Designing a minibinder against acylphosphatase

A tryptophan sits in a loop of acylphosphatase, offering a broad aromatic ring and an NH group that can donate a hydrogen bond. Here we follow mutations in a 71-residue helical minibinder modelled against the surrounding site. All structures and binding outcomes are computed predictions, not assay measurements.

Target sequence: MKSCVHVIITGRVQGVWFRASTKQKAKQLKLDGWVRNNPDGNVEAVFEGDESLIKEMLKWCHSGPPLAKVTNVEVNYEEPSNGFDGFFIK

Starting binder: MKFLDWLNEKVKKFKDEKKAQKFGVKEMKKLMKKYGVKYSKSFEPGPDDDGVDRMVIYLEKNYPDVAEKLL

In silico complex, binder last:
Amino acid sequence: MKSCVHVIITGRVQGVWFRASTKQKAKQLKLDGWVRNNPDGNVEAVFEGDESLIKEMLKWCHSGPPLAKVTNVEVNYEEPSNGFDGFFIK
Amino acid sequence: MKFLDWLNEKVKKFKDEKKAQKFGVKEMKKLMKKYGVKYSKSFEPGPDDDGVDRMVIYLEKNYPDVAEKLL
């Protein structure tokens, strides 16, 4: 089942190569979408792909890379756009 | 073992986040030199950026075959 999720990751999450690590994990899980640093200090991402693999991705987001201190992961499911071709750091 | 897996394991023992960020940039520069990657811009860590993310973006844009091997 194809799903799309919009994610806001809160905590000590910028400056710890969260974006590069997210791309690595998303590629391993064959997910499309993107990840970026927001001006408010959060990390924002969209993951599109198989729902079971998105659930694995979200599990990883609660920890992130080892220097990260994730305090919250806000998840909103959306309709698949089918507009992504790969996973990108913005 | 990909570079980010190795780096993430190595930085677990750092107590100082800024030192860990500088270590990451230094090690990525060593790999870029090994594979003949040329660059003129600074990748020094900033207040809200560790430099490693910017180096990943640079590699993927300008040296996609190296990025595929390392990342």

Each trial mutates the parent sequence, meaning the best binder so far, and is compared with it.

Q: Binder Ala20, in helix 2, rests against target Leu67. Is the A20V variant a stronger or weaker binder than the parent sequence?

A: Weaker, by prediction. Valine keeps the contact and also reaches target Trp17, so the contacts do not explain the loss. Its branched side chain may suit the helix less well.

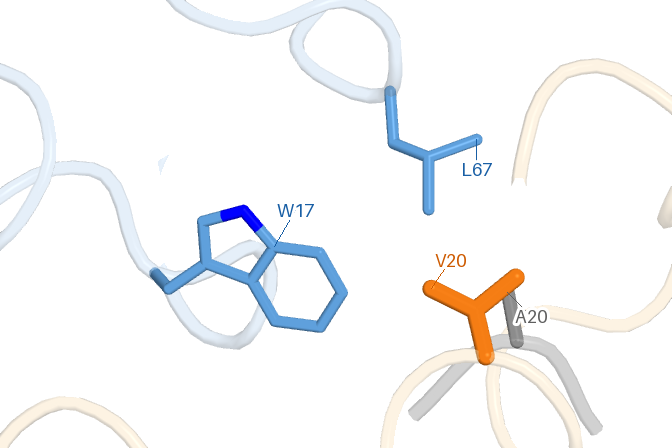
A20V beside target Trp17 and Leu67, with the old side chain gray, the new one orange and target residues blue. Here and below, any dashes link polar atoms that lie close in one sampled model; the text goes by what most predictions agree on, which may be fewer bonds.

Q: Binder Glu17 and Glu60 form salt bridges with target Arg12 and Lys23, respectively, and binder Gln21 hydrogen-bonds to the backbone of target Gly15. Is binding diminished in the E17R/Q21F/E60R variant?

A: Yes, predicted binding is greatly diminished, and no reliable pose emerges. Arginines facing positive target residues probably cause repulsion, though the phenylalanine may contribute.

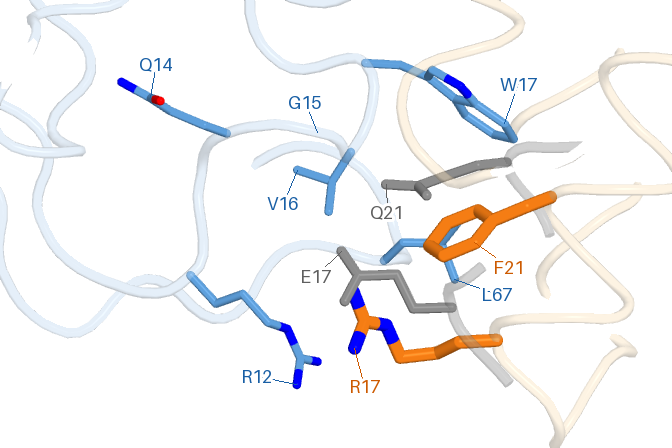
E17R and Q21F near target Arg12, Gly15 and Trp17.

Q: Binder Leu7 touches target Trp17, while binder Gln21 and Asp50 hydrogen-bond to the target backbone from Gly15 to Trp17. What does L7M/Q21D/D50I do to binding?

A: It sharply weakens predicted binding, leaving the binder's placement uncertain. One plausible cause is that isoleucine's side chain cannot accept hydrogen bonds from backbone NH groups as aspartate's can.

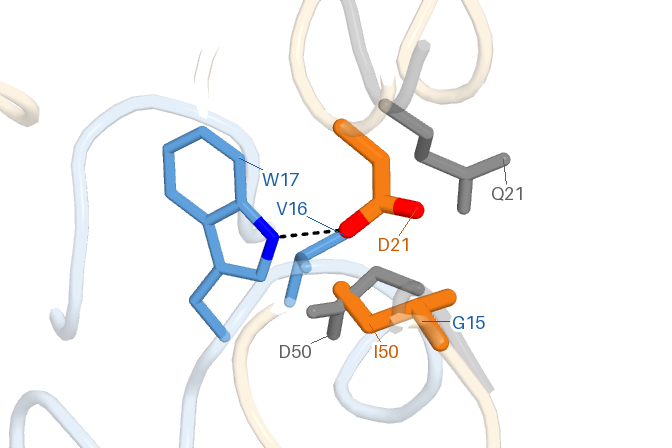
D50I and Q21D with target Gly15, Val16 and Trp17.

Q: Binder Asn8, in helix 1, hydrogen-bonds to target Trp17 and lies against target Pro66. Is N8A likely to hurt the interaction?

A: Yes, it is predicted to hurt badly. Alanine loses the hydrogen bond and only grazes the proline, and the bond from binder Asp5 to target Gln24 also disappears. Asparagine seems to provide both a polar partner and a close fit.

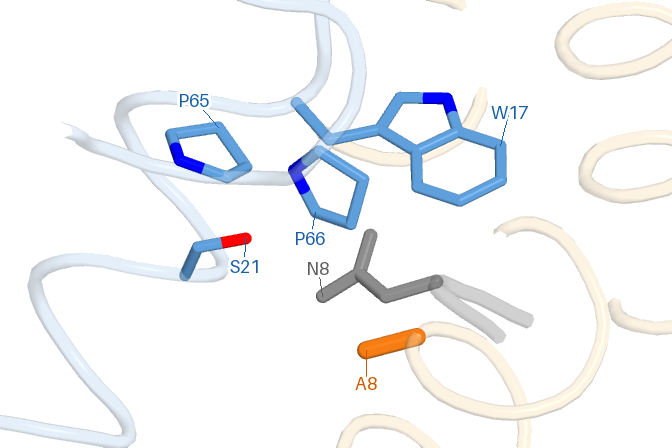
N8A among target Trp17, Ser21, Pro65 and Pro66.

Q: Binder Asp5 bonds to target Gln24, binder Leu7 meets target Trp17, and binder Asp48 brushes target Gln14, Gly15 and Asn37. Does D5E/L7V/D48N lose or gain affinity?

A: It loses predicted affinity. The glutamate bonds to target Gln28 instead, and the valine still meets the tryptophan. Binder Asn8 switches its hydrogen bond from target Trp17 to Ser21, which may account for part of the loss.

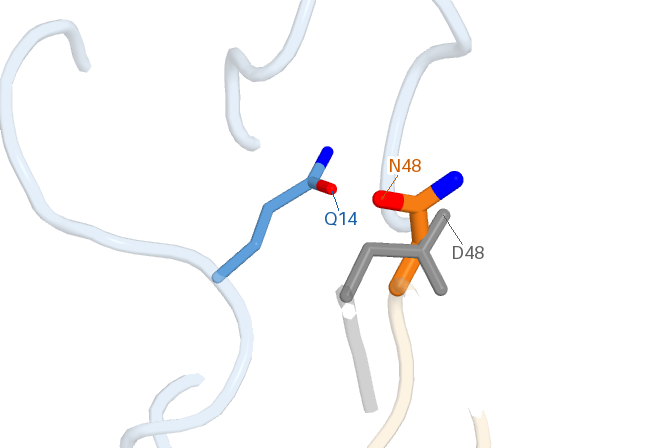
D48N beside target Gln14.

Q: Binder Asp5 and Asn8 hydrogen-bond to target Gln24 and Trp17, while the binder's terminal Leu71 scarcely reaches that glutamine. Would D5L/N8S/L71E hurt how this binder sticks?

A: Yes, it is predicted to hurt severely, with no dependable bound arrangement. Losing the asparagine is a reasonable suspect given N8A, but the mutations are not separated here.

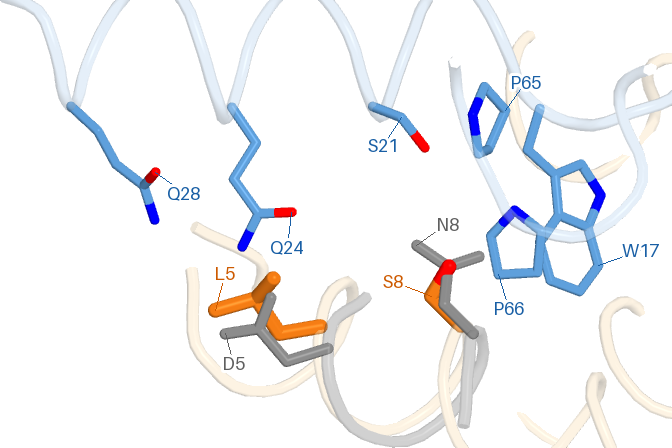
N8S and D5L near target Trp17, Gln24 and Pro66.

Q: Binder Val56, in helix 3, sits against target Ala20. Is the V56N variant a stronger or weaker binder than the parent sequence?

A: Far weaker in the prediction, which finds no convincing pose. A polar amide probably pays to shed water beside alanine's methyl group, which offers no hydrogen bond in return.

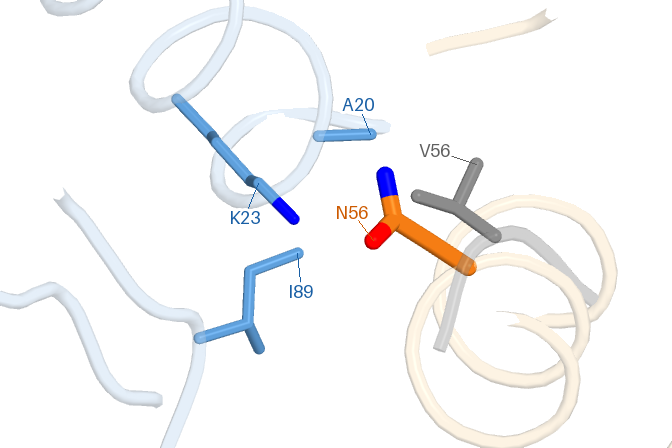
V56N with target Ala20, Lys23 and Ile89.

Q: Binder Asp50, in a loop, bonds to the backbone of target Val16 and Trp17, and binder Glu60 pairs with target Lys23. Is binding diminished in the D50N/E60Q variant?

A: Yes, modelled binding is diminished. The asparagine bonds to the backbone of target Gly15 instead, and the glutamine replaces the salt bridge with a hydrogen bond. Since the shapes change little, charge probably matters at one or both positions.

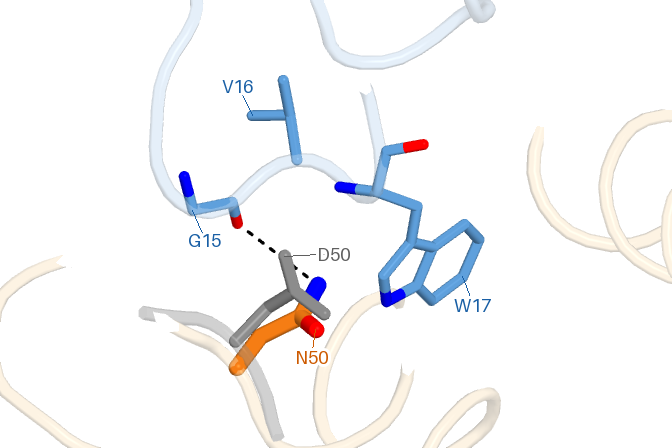
D50N beside target Gly15, Val16 and Trp17.

Q: Binder Lys2 makes only glancing contact with target Gln24, while binder Leu7 leans on target Trp17. What does K2F/L7R do to binding?

A: It greatly weakens computed binding, and the complex cannot be modelled with confidence. A charged arginine may fit poorly where leucine covers the ring, although K2F could share the blame.

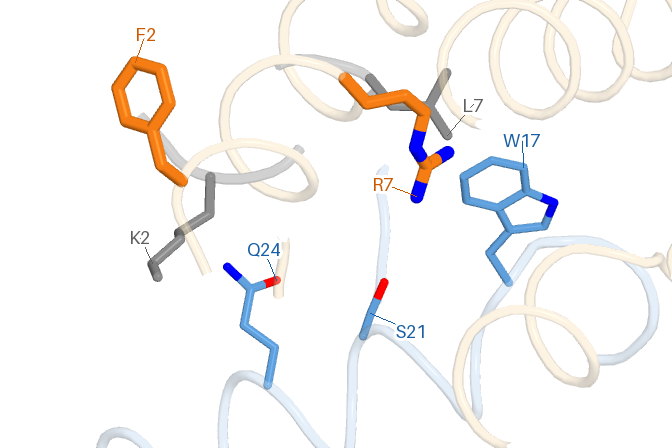
L7R and K2F near target Trp17, Ser21 and Gln24.

Q: Return to binder Asn8, which contacts target Trp17 and Pro66. Is N8I likely to hurt the interaction?

A: Yes, it is expected to hurt. Isoleucine keeps the proline contact but lacks the hydrogen bond, and binder Val11 loses touch with target Leu67. The retained packing may explain why the penalty is smaller than with alanine.

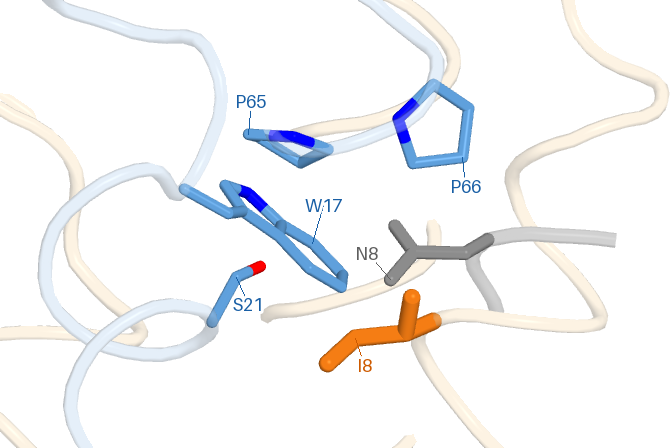
N8I among target Trp17, Ser21, Pro65 and Pro66.

Q: Along helix 1, binder Asp5 engages target Gln24, while binder Leu7 and Asn8 meet target Trp17. Does D5E/L7G/N8E lose or gain affinity?

A: It loses a great deal of predicted affinity, and no trustworthy pose remains. Glycine removes a packing surface and tends to loosen helices, which may compound the loss of the asparagine.

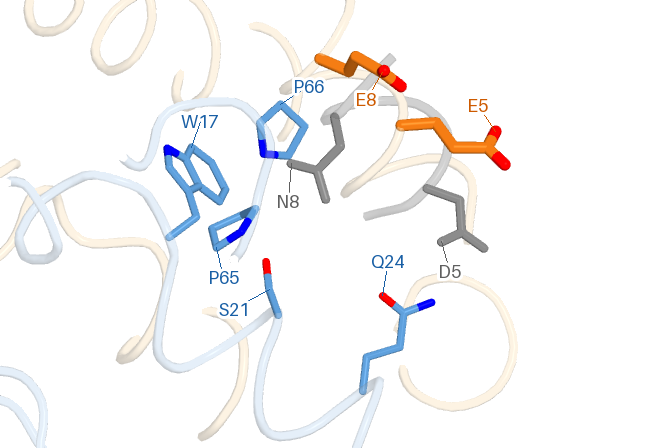
N8E and D5E near target Trp17, Gln24 and Pro66.

Q: Binder Asp5 bonds to target Gln24, binder Ala20 touches target Leu67, and binder Asp48 skims the site near target Gln14. Would D5P/A20D/D48E hurt how this binder sticks?

A: Yes, the predicted harm is large, and the bound position is unresolved. Proline may disturb helix 1, and aspartate may be unwelcome against a leucine.

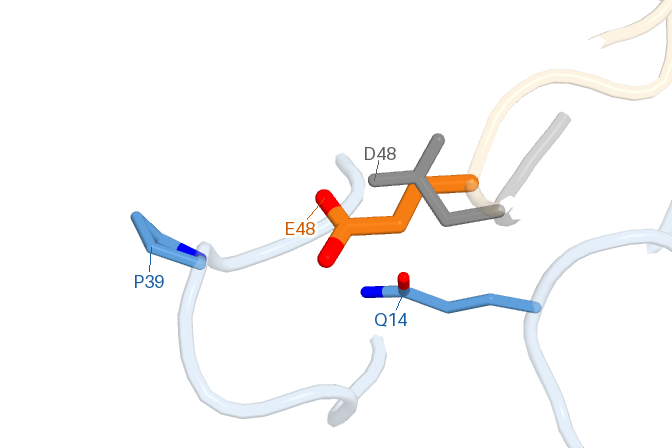
D48E with target Gln14 and Pro39.

Q: Binder Gly24, in helix 2, has no consistent contact with the target. Is the G24A variant a stronger or weaker binder than the parent sequence?

A: Stronger, by prediction, so G24A joins the parent sequence. The new methyl group meets target Trp17, and the backbone of binder Asp48 gains a hydrogen bond to target Asn37. Alanine probably fills a small gap beside the ring and may also steady the helix.

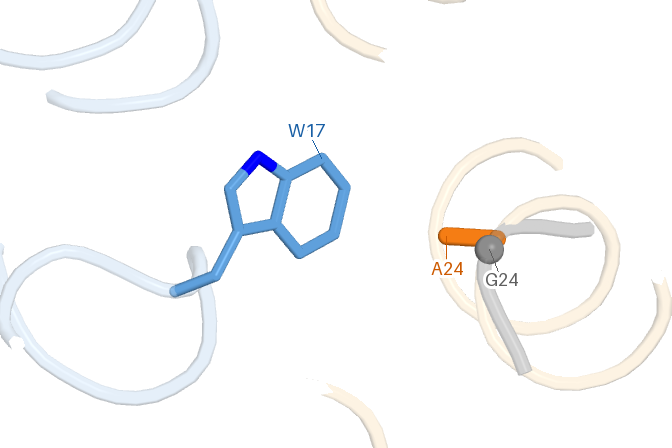
G24A beside target Trp17.

Q: Binder Leu4, in helix 1, lies against target Ala20 and Gln24, and binder Asp49 now forms a salt bridge with target Arg19. Is binding diminished in the L4Q/D49S variant?

A: Yes, predicted binding falls steeply. Glutamine keeps the leucine's neighbours and adds a bond to the backbone of target Ser21, but serine gives up the salt bridge. Either the lost charge or the more polar packing could be responsible.

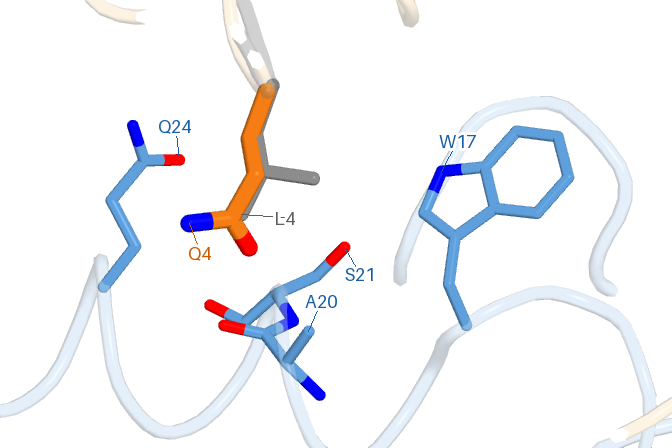
L4Q among target Trp17, Ala20, Ser21 and Gln24.

Q: Binder Asn8 hydrogen-bonds to target Trp17, and binder Glu17 pairs with target Arg12. What does N8K/E17P do to binding?

A: It weakens modelled binding greatly. Lysine lies along target Trp17 and Pro66 but bonds to target Gln24 instead, while proline loses the salt bridge. The missing bond to the tryptophan fits earlier trials, and proline may also strain helix 2.

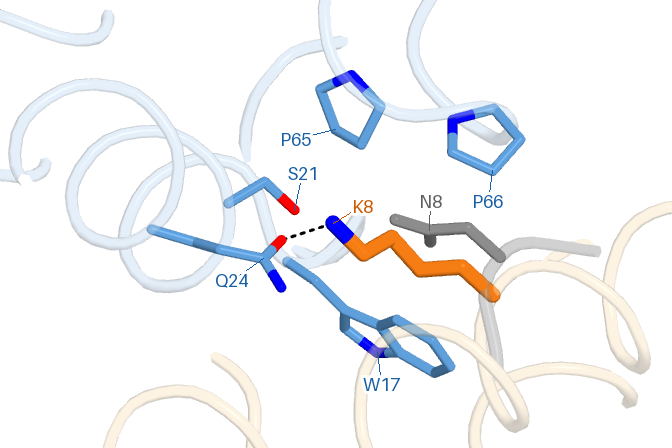
N8K near target Trp17, Gln24 and Pro66.

Q: In helix 3, binder Asp53 touches target Trp17, pairs with target Arg19 and bonds to the backbone of target Ala20. Binder Val56 meets that alanine, and binder Glu60 pairs with target Lys23. Is D53E/V56L/E60D likely to hurt the interaction?

A: Yes, it is predicted to hurt badly. The mutated positions keep their partners, but the binder's nearby loop loses contacts with target Gly15, Arg19 and Asn37. Altered side-chain lengths may shift that loop even though the chemistry is conserved.

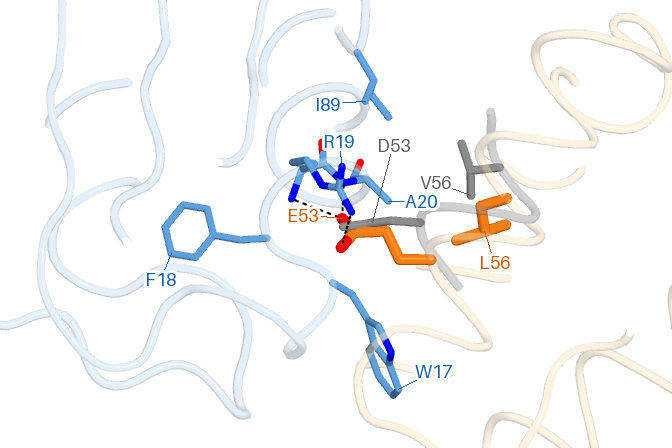
D53E and V56L near target Trp17, Arg19, Ala20 and Ile89.

Q: In helix 2, binder Glu17 pairs with target Arg12, binder Gln21 bonds to the backbone of target Gly15, and binder Met28 makes no lasting target contact. Does E17V/Q21R/M28F lose or gain affinity?

A: It gains predicted affinity, and all three mutations enter the parent sequence. Valine gives up the salt bridge, arginine keeps the backbone bond while also resting on the glycine, and phenylalanine stays off the interface. Better packing against the target or within the binder could explain the gain, but no mutation can take sole credit.

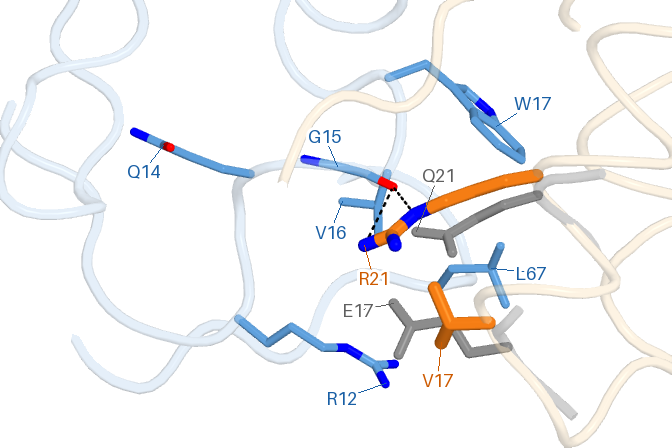
Q21R and E17V near target Arg12, Gly15 and Val16.

Q: Binder Pro45, in the loop, and Gly51, at the start of helix 3, have no regular target partners. Would P45T/G51A hurt how this binder sticks?

A: No, it is predicted to help, and both mutations are kept. Neither new residue engages the target, but binder Asp48 gains a salt bridge with target Arg19, binder Asp50 adds a bond to the backbone of target Gly15, and binder Ala20 regains contact with target Leu67. The pair may work indirectly by positioning the acidic loop.

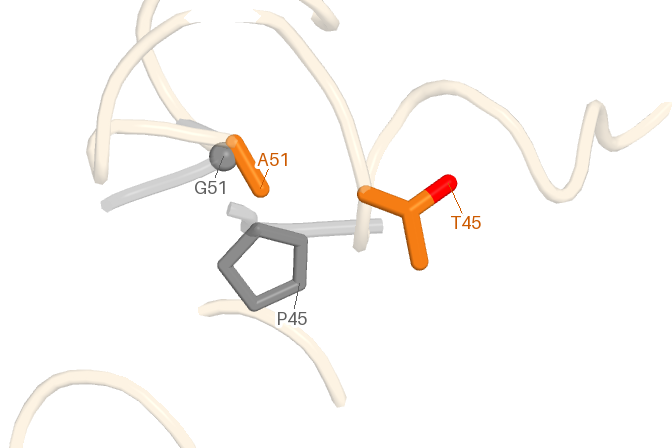
P45T and G51A, with the old binder laid onto the new pose and no target residue close enough to draw.

The best design overall carries E17V/Q21R/G24A/M28F/P45T/G51A. It is predicted to bind far better than the starting binder, with a confidently modelled interface.

Final binder: MKFLDWLNEKVKKFKDVKKARKFAVKEFKKLMKKYGVKYSKSFETGPDDDAVDRMVIYLEKNYPDVAEKLL

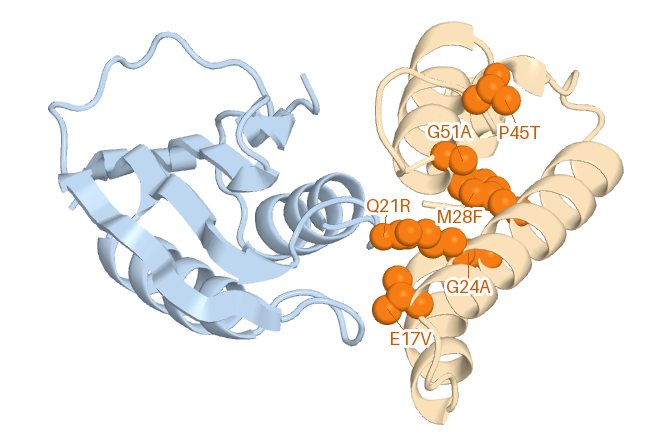
The whole final complex, with the target pale blue, the binder pale orange and side chains that differ from the start as orange spheres.

The predictions favor a binder that encloses target Trp17. Binder Leu7, Val11, Ala24 and Val52 supply nonpolar surfaces, while binder Asn8 supplies a hydrogen bond and fits against target Pro66. Nearby, they favor a small alanine at binder position 20 facing target Leu67, and nonpolar side chains at binder positions 4 and 56 facing target Ala20, with the clearer evidence at 56.

They also favor well-placed acids: binder Asp50 against the target backbone from Gly15 to Trp17, binder Asp48 and Asp53 beside target Arg19, and binder Glu60 beside target Lys23. Binder position 21 appears to suit a long hydrogen-bond donor reaching target Gly15, while the salt bridge to target Arg12 seems dispensable.

The predictions argue against replacing binder Asn8 or putting polar groups into the nonpolar contacts. Less certainly, since those mutations come in groups, they argue against prolines in the helices and against neutralizing or resizing the acids at binder positions 50, 53 and 60. What they favor is keeping these anchors and refining the fit around them.